# A nanobody against a cyclic nucleotide-binding domain-containing protein

The starting design is a 126-residue nanobody that sits against its target, a cyclic nucleotide-binding domain-containing protein from Prolixibacteraceae, mainly through CDR3, with help from CDR2 and the framework. None of these binders has been made or tested; structures and binding effects alike are predictions.

Target sequence: MQRVRLILNRRFPFLGKNLLDEIEQHGLIQEVRVGDEILREGQTIKSFPLILEGSLRVVRTEKDGRELLLYLLNPGDVCSMALTCCMGQQQSNVNAIAEKDSLIVRIPVDLLDDWMMRFPEWKSFMMYAYRKRFDELLETIDAIAFLNLDERLERFFRSRFEATGEKLFHGKHQDIAYQLNTSREVVSRLLKKMEQRGMVKLSRNEVDFSALINAKA

Starting nanobody: QVQLVESGGGLVQAGDSLRLSCAASGRTSGTYAMGWFRQALGKEREFVAVINMGTGKTYYTDSVKGRFTISRDNAKNTVYLQMNSLKPEDTAVYYCARIEAYFDVFVIDYDNEKYWGQGTQVTVSS

Predicted starting complex, target first:
């Protein structure tokens, strides 16, 4: 327990003495080995982990048994399940598995509301943890949308050529966005990137995509 | 990419003072903190002092409270560590680091901190 306080001071200098005392008094220290399962999907959550050393991976299991990686938890991260527990949901929606040999402190979920009210630095830390997960999810959505949309945009132009024989699209970027179920801003950025690569030529209400057709993918 | 350059280290006698400086260059965005860390021979790197570059709030490890003062110059993207009443136990390589922050929250990642400086040696003889 004294070692845990030293690690907390070393990694989380913003925590006040009274909160450190609470963590020492109520926290359960756990050493885990790579591959150990810390949380199982569907399990009732009675405590949540604070990562002091090592790393956990947070995954969902597909119906065919494959794992979908959602994110990694590193030292200083709190599992987003803490926020779910604050909202009254007590079962885990994810599996948490040790990615490396790790040292964690399990904090009873019953303390979450009390600490949120008593310790401003705890509240800020929870909001930091939530924001970090939200930013990672936004980055993942952008990556998926960008990759998928690139292929769909190319297919959009090829399909029009096959239907009409024309290598020139007349229309607004919003019209393309509607057909691709995305925003005008996303389409415009992608088309501009393609123009910089010489794949299309952009004009007012017009996209010349002959380079795409001539290249034959 | 942020580059950090420490300076101001040296050999001094117990009771003397030194002032370390760390200039940050390169692209910076968002809220961040800067801090000083030290590593004595054969020991792990440890936290010394951190300052939130936005709010100016400071944090110190217990062994340096009252002796060391961290300060900032936002116009130069520079932090300073004024070290007074130096002791032989303060002998170490002192590193500067840039740390991501959210309000007053910052977490120190000793394993993956890519914004470490090269370090400057401070030696305090008795």
């Amino acid at each position: 327990m004294q070692r845990v306080r030293l690690i907390l001071n070393r990694r989380f200098p913003f925590l006040g003495k009274n909160l450190l005392d609470e963590i020492e008094q109520h926290g359960l220290i756990q050493e885990v080995r790579v591959g150990d399962e810390i949380l199982r999907e569907g399990q009732t959550i009675k405590s949540f982990p604070l990562i002091l050393e090592g790393s956990l991976r947070v995954v969902r299991t597909e119906k065919d048994g494959r794992e979908l990686l959602l994110y990694l938890l590193n030292p200083g991260d709190v599992c987003s399940m803490a926020l779910t527990c604050c909202m009254g949901q007590q079962q885990s929606n994810v599996n948490a598995i040790a990615e490396k040999d790790s040292l964690i402190v399990r904090i009873p979920v019953d303390l979450l509301d009390d600490w949120m009210m008593r310790f401003p630095e705890w509240k800020s830390f929870m909001m930091y943890a939530y924001r970090k997960r939200f930013d990672e999810l936004l980055e993942t959505i952008d990556a998926i949308a960008f990759l998928n949309l690139d292929e769909r945009l190319e297919r959009f132009f090829r399909s029009r050529f096959e239907a009409t024989g024309e290598k020139l699209f007349h229309g607004k970027h919003q019209d393309i966005a509607y057909q691709l179920n995305t925003s005008r801003e996303v389409v415009s950025r992608l088309l501009k990137k393609m123009e910089q690569r010489g794949m299309v030529k952009l004009s007012r209400n017009e996209v010349d995509f002959s380079a795409l057709i001539n290249a034959k993918a | 990419q942020v580059q950090l350059v420490e300076s101001g280290g040296g050999l001094v006698q117990a009771g003397d003072s030194l002032r370390l400086s760390c200039a940050a260059s390169g692209r910076t965005s968002g809220t961040y903190a800067m801090g000083w860390f030290r590593q004595a021979l054969g020991k792990e790197r440890e936290f010394v002092a951190v300052i939130n570059m936005g709010t100016g709030k400071t944090y110190y490890t217990d062994s340096v409270k009252g002796r060391f003062t961290i300060s900032r110059d936002n116009a130069k993207n520079t932090v300073y560590l004024q070290m007074n009443s130096l002791k032989p136990e303060d002998t170490a390589v002192y590193y500067c680091a840039r740390i991501e922050a959210y309000f007053d929250v910052f977490v120190i990642d000793y394993d993956n901190e890519k914004y470490w400086g090269q370090g400057t040696q401070v030696t305090v003889s008795s």

Numbering is sequential along each chain and follows no antibody scheme. The binder gathers around target residues R10 and R11, at the end of a helix, and the loop residues F12, P13 and F14 that follow. From the framework, E44 forms a salt bridge with target R10 and F47 rests on P13. CDR3 covers this stretch and reaches across to target G76 and the helix bearing S124, F125 and Y128. Each variant is built on the current lead, at first the starting design.

## CDR3 along the target's helix end and loop

The first mutation is I108M. Binder I108 hydrogen-bonds through its backbone to target R11 and lies against R11 and P13. For the binder carrying I108M, predicted association is disfavored relative to the current lead. Methionine keeps these contacts, but binder Y110 loses its packing against R11, so the longer, unbranched side chain may disturb its neighbors.

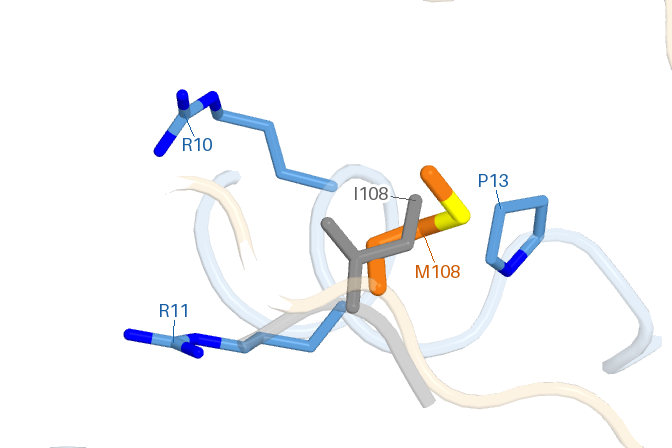
I108M beside target R10, R11 and P13, with the old side chain gray, the new one orange and target residues blue. Each close-up shows one of several predicted models, with close polar atoms joined by dashes; the discussion ignores those that don't recur across predictions.

Next comes V107W+I108D. Binder V107 touches target F12, G76 and Y128, while I108 holds R11 and P13. If these mutations were made, binding would probably be severely compromised. The variant cannot be placed reliably on the target. Tryptophan may be too bulky, or aspartate too polar beside P13, but their effects cannot be separated.

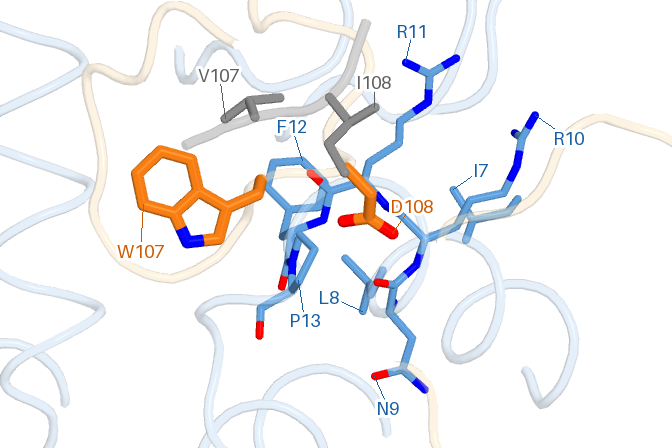
V107W+I108D overlaid on the earlier pose, near target residues I7 through P13.

V107Y+D111E replaces the same valine along with binder D111, which only grazes target R11. Given this pair, binding is expected to improve, and the variant becomes the current lead. Y107 hydrogen-bonds to R11 and lies against R11, F12, P75 and G76, while E111 forms a salt bridge with R11. Glutamate's extra methylene plausibly brings its charge within reach of the arginine, though either mutation could supply the gain.

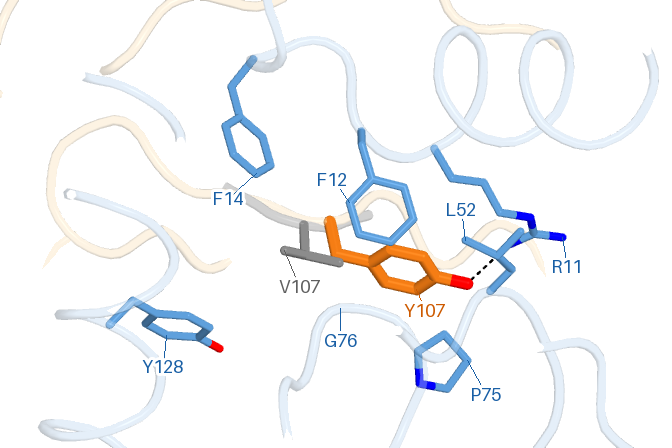
V107Y among target R11, F12, P75, G76 and Y128.

F106V changes a binder ring that covers target P13 and F14. Here is its modelled effect: it lowers affinity. Valine reaches only P13. Binder V105 also loses target F125, and Y107 trades its hydrogen bond to R11 for one to the P75 backbone. New contacts between binder E100 and target Y128 apparently do not compensate in this setting.

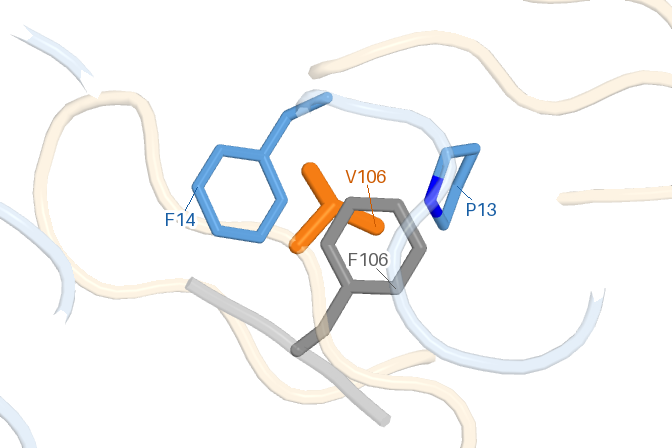
F106V beside target P13 and F14.

The next variant is D104F+Y107S+I108F+Y110L. Binder D104 scarcely meets target F14, Y107 and I108 both hydrogen-bond to R11, and Y110 lies against R10 and R11 while bonding to the R10 backbone. For this variant, computed association is strongly disfavored relative to the current lead. No dependable bound structure emerges. Removing two rings from around R11 is a possible cause, but no single mutation can be blamed.

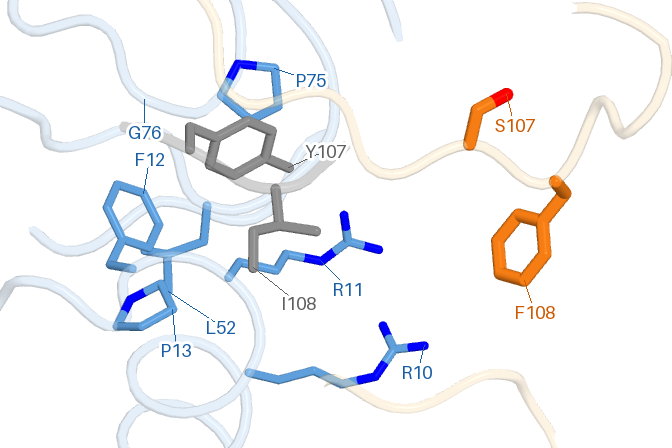
Y107S and I108F overlaid on the earlier pose, near target R10, R11, F12, P13 and P75.

I108V+Y110M shortens the binder side chain on target P13 and replaces the ring on R10 and R11. With both changes made, binding would probably be greatly weakened. The model leaves the binder's position uncertain. Flexible methionine may be a poor substitute for a flat ring against the arginines, although this pair does not isolate it.

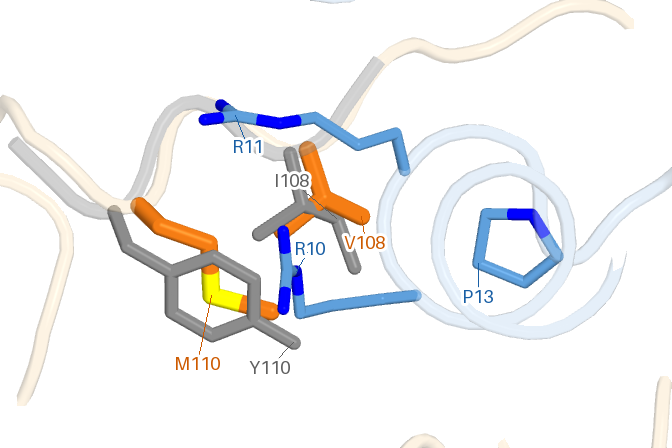
I108V+Y110M beside target R10, R11 and P13.

## The side chains around target R11

Y107I removes the binder tyrosine that hydrogen-bonds to target R11 and touches F12, P75 and G76. Given Y107I, the model expects essentially unaltered binding, and the current lead keeps tyrosine. Isoleucine contacts F12, G76, F125 and Y128. Hydrophobic packing in this aromatic cluster seems to make up for the lost hydrogen bond, suggesting two ways to fill the position.

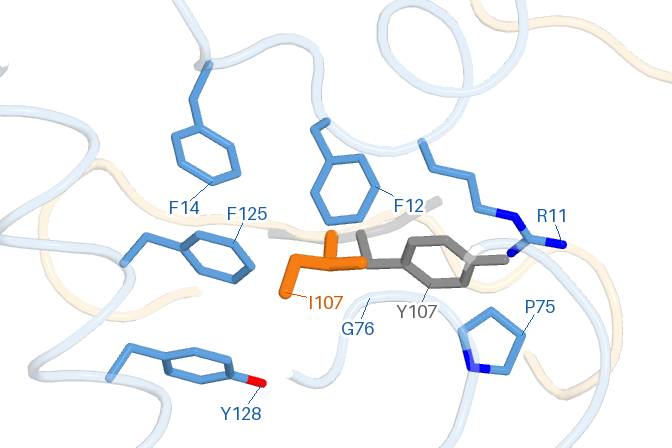
Y107I among target R11, F12, G76, F125 and Y128.

I108G strips the side chain from the binder residue that rests on target P13 and pairs its backbone with R11. Its predicted effect is a sharp drop in affinity, with no well-defined complex. Glycine can in principle make the same backbone hydrogen bonds, so the side chain probably matters both for covering P13 and for holding the backbone in shape.

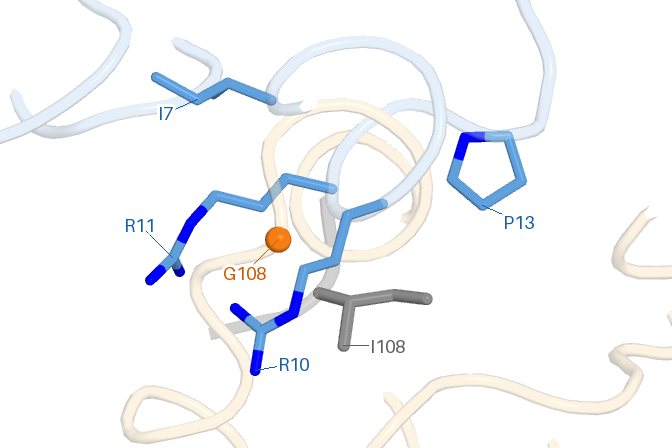
I108G overlaid on the earlier pose, near target I7, R10, R11 and P13.

Y107K puts lysine in place of the binder ring lying between target R11, F12 and P75. For the binder carrying it, modelled association is heavily disfavored relative to the current lead. Its contacts cannot be read with confidence. A positive charge is likely unwelcome next to R11, and costly to bury among nonpolar residues.

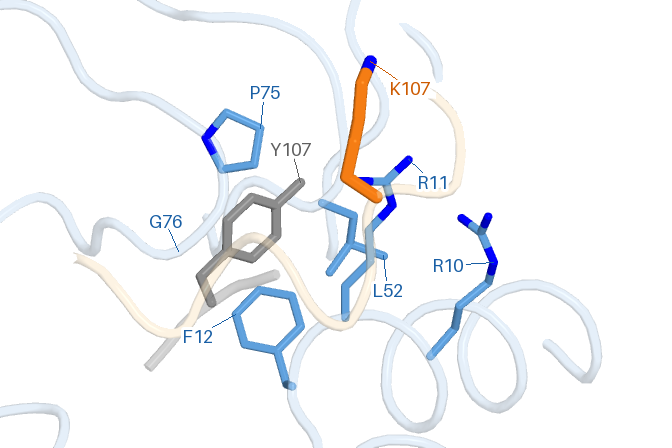
Y107K overlaid on the earlier pose, near target R11, F12, L52 and P75.

Y107F removes only the hydroxyl from that tyrosine, the group able to hydrogen-bond to target R11. If this mutation were made, binding would probably be compromised. Phenylalanine still touches R11, F12, P75 and G76, but the hydrogen bond is gone. It also lacks isoleucine's contacts with F125 and Y128, which may explain why the two nonpolar replacements fare differently.

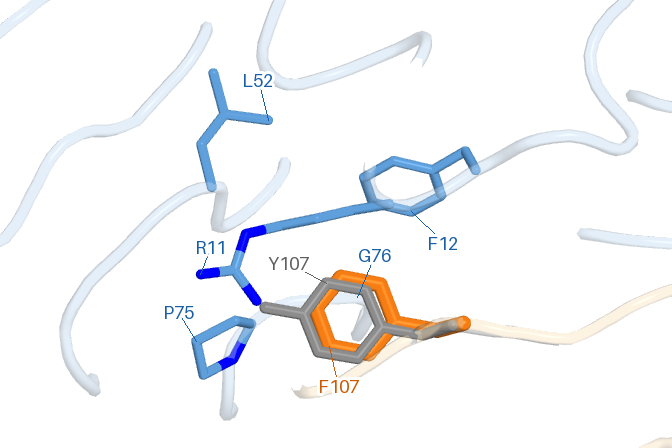
Y107F among target R11, F12, P75 and G76.

Y110S exchanges the binder tyrosine that lies along target R10 and R11 and hydrogen-bonds to the R10 backbone. Given Y110S, the model expects greatly diminished binding. It finds no trustworthy arrangement of the two proteins. Serine retains a hydroxyl but offers little surface, so the likely loss is the ring's broad contact with the arginines.

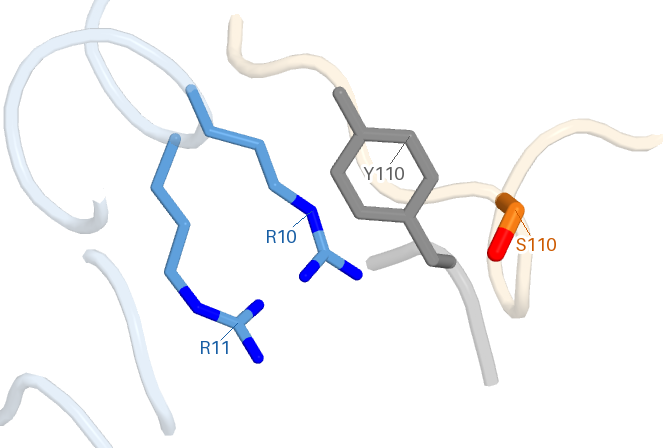
Y110S beside target R10 and R11.

## CDR2 and the wider CDR3 surface

Y59F+Y107F takes the hydroxyls from binder Y59, a CDR2 residue on target P13 and F14, and from Y107, a partner of R11. The computed effect is lower affinity. F59 keeps only F14, and F107 again packs without a hydrogen bond. Since Y107F is unfavorable alone, it may account for the result, leaving the effect of Y59F uncertain.

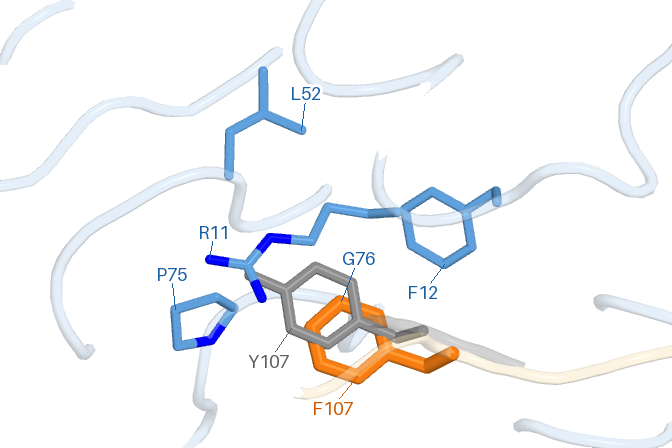
Y107F, from the paired variant, beside target R11, F12, P75 and G76.

Y59A+F106Y+D109P+Y110F alters two binder rings on target P13 and F14, an aspartate that just brushes R11, and the tyrosine on R10 and R11. For this combination, predicted association is strongly disfavored relative to the current lead. There is no reliable structure to explain why. Alanine may leave the target loop exposed, or proline may bend CDR3 unfavorably, but the individual effects are unknown.

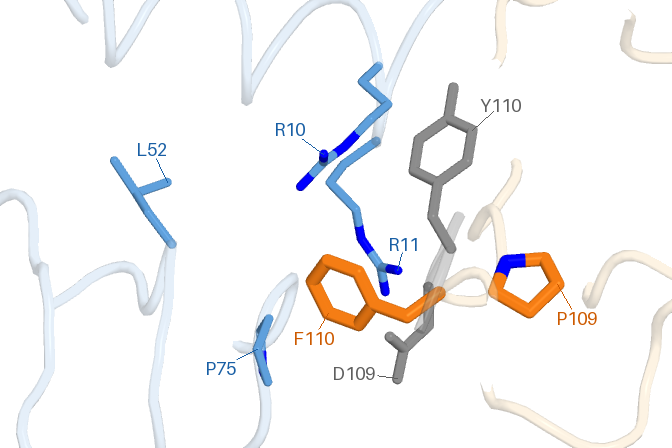
D109P and Y110F near target R10, R11, L52 and P75.

Y102G removes the binder ring that leans on target M127, Y128 and R131. Were it made, binding would probably be badly compromised. The binder no longer settles into a clear position. Lost packing on this flank and added flexibility in CDR3 are both plausible causes.

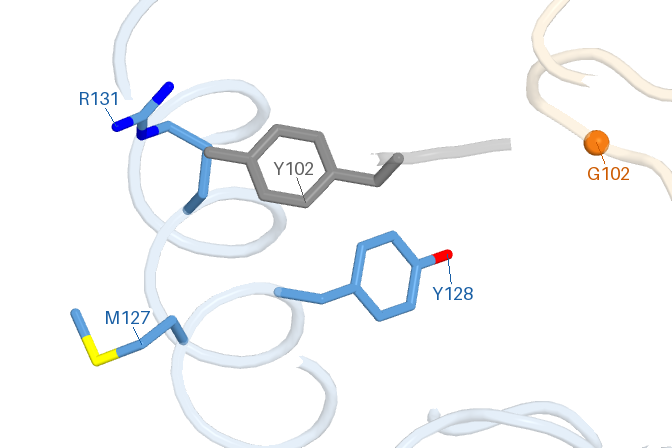
Y102G overlaid on the earlier pose, near target M127, Y128 and R131.

Y102H+F106V+Y107I+I108V spans much of CDR3. In the current lead, Y102 meets target M127, Y128 and R131, F106 covers P13 and F14, Y107 bonds to R11, and I108 rests on P13. Given all four mutations, the model expects improved binding, and this variant becomes the current lead.

H102 stays on Y128 and hydrogen-bonds to R131, while V106 makes only glancing contact. I107 packs against R11, F12, F125 and Y128, and V108 preserves both the backbone bonds to R11 and the contact with P13. Binder F47 also gains target N9, and E111 gains P75. F106V alone is unfavorable and Y107I alone is neutral, so the benefit may come from the other two mutations or from the loop repacking as a unit.

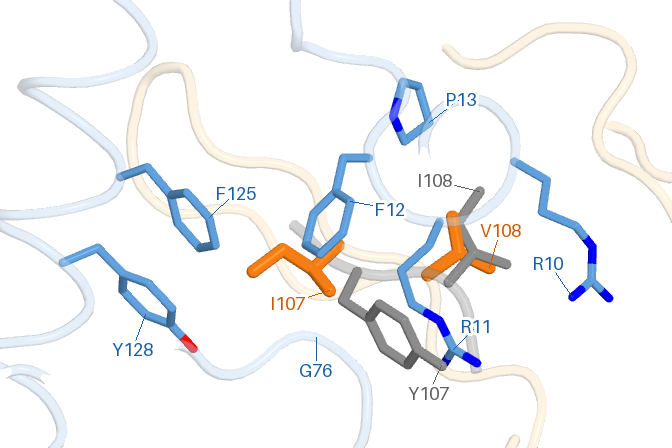
Y107I and I108V among target R11, F12, P13, F125 and Y128.

Y110F removes the hydroxyl from the binder tyrosine that bonds to the target R10 backbone and lies against R10 and R11. Here is what it is predicted to do: it raises affinity, and the mutation is kept. F110 remains on both arginines without the hydrogen bond, while binder V50 gains contact with P13 and V108 now packs against R11. The ring appears to be the essential part, and releasing its polar tether may let the surrounding residues fit more closely.

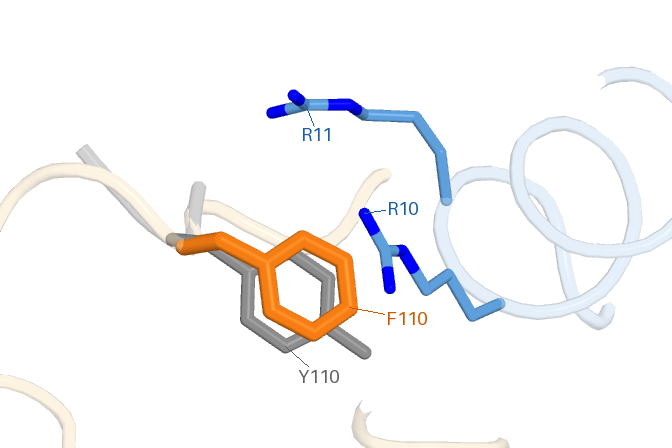
Y110F beside target R10 and R11.

## The interface as a whole

The best design is Y102H+F106V+V107I+I108V+Y110F+D111E relative to the start, and it is predicted to bind far better, with a confidently modelled interface.

Final nanobody: QVQLVESGGGLVQAGDSLRLSCAASGRTSGTYAMGWFRQALGKEREFVAVINMGTGKTYYTDSVKGRFTISRDNAKNTVYLQMNSLKPEDTAVYYCARIEAHFDVVIVDFENEKYWGQGTQVTVSS

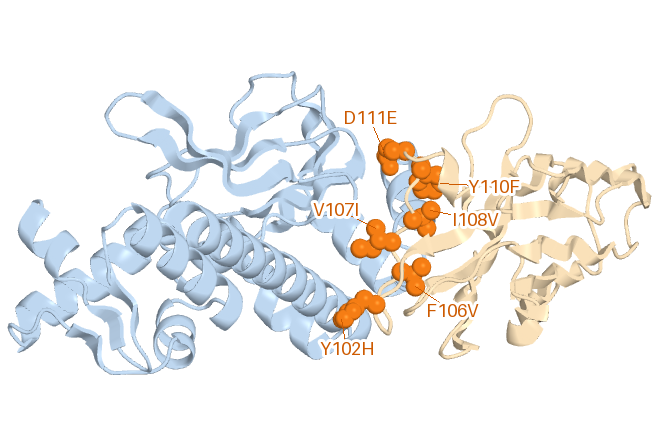
The final complex, with the target pale blue, the binder pale orange and side chains that differ from the start as orange spheres.

The predictions favor a binder that surrounds target R10 and R11 with packing and complementary charge. Binder position 110 wants an aromatic ring, with phenylalanine preferred in the final setting. Position 108 suits a β-branched residue, valine or isoleucine, that covers P13 while its backbone pairs with R11. Binder E111 forms a salt bridge with R11, and E44 does so with R3 and R10, although neither is varied alone.

Beside the arginines, the favored surface is largely nonpolar. Binder V105 and I107 meet the aromatic cluster around target F125 and Y128, and a hydrogen-bonding tyrosine is a comparable option at 107 in an earlier lead. Binder F47, V50 and Y59 cover P13. Position 102 appears to need a ring against Y128, and histidine serves even though its bond to R131 is absent from the final model.

The predictions argue against glycine at 102 or 108, methionine at 108, lysine or phenylalanine at 107, and serine at 110. They support valine at 106 only together with the accompanying CDR3 mutations, so these neighboring side chains are best chosen as a set.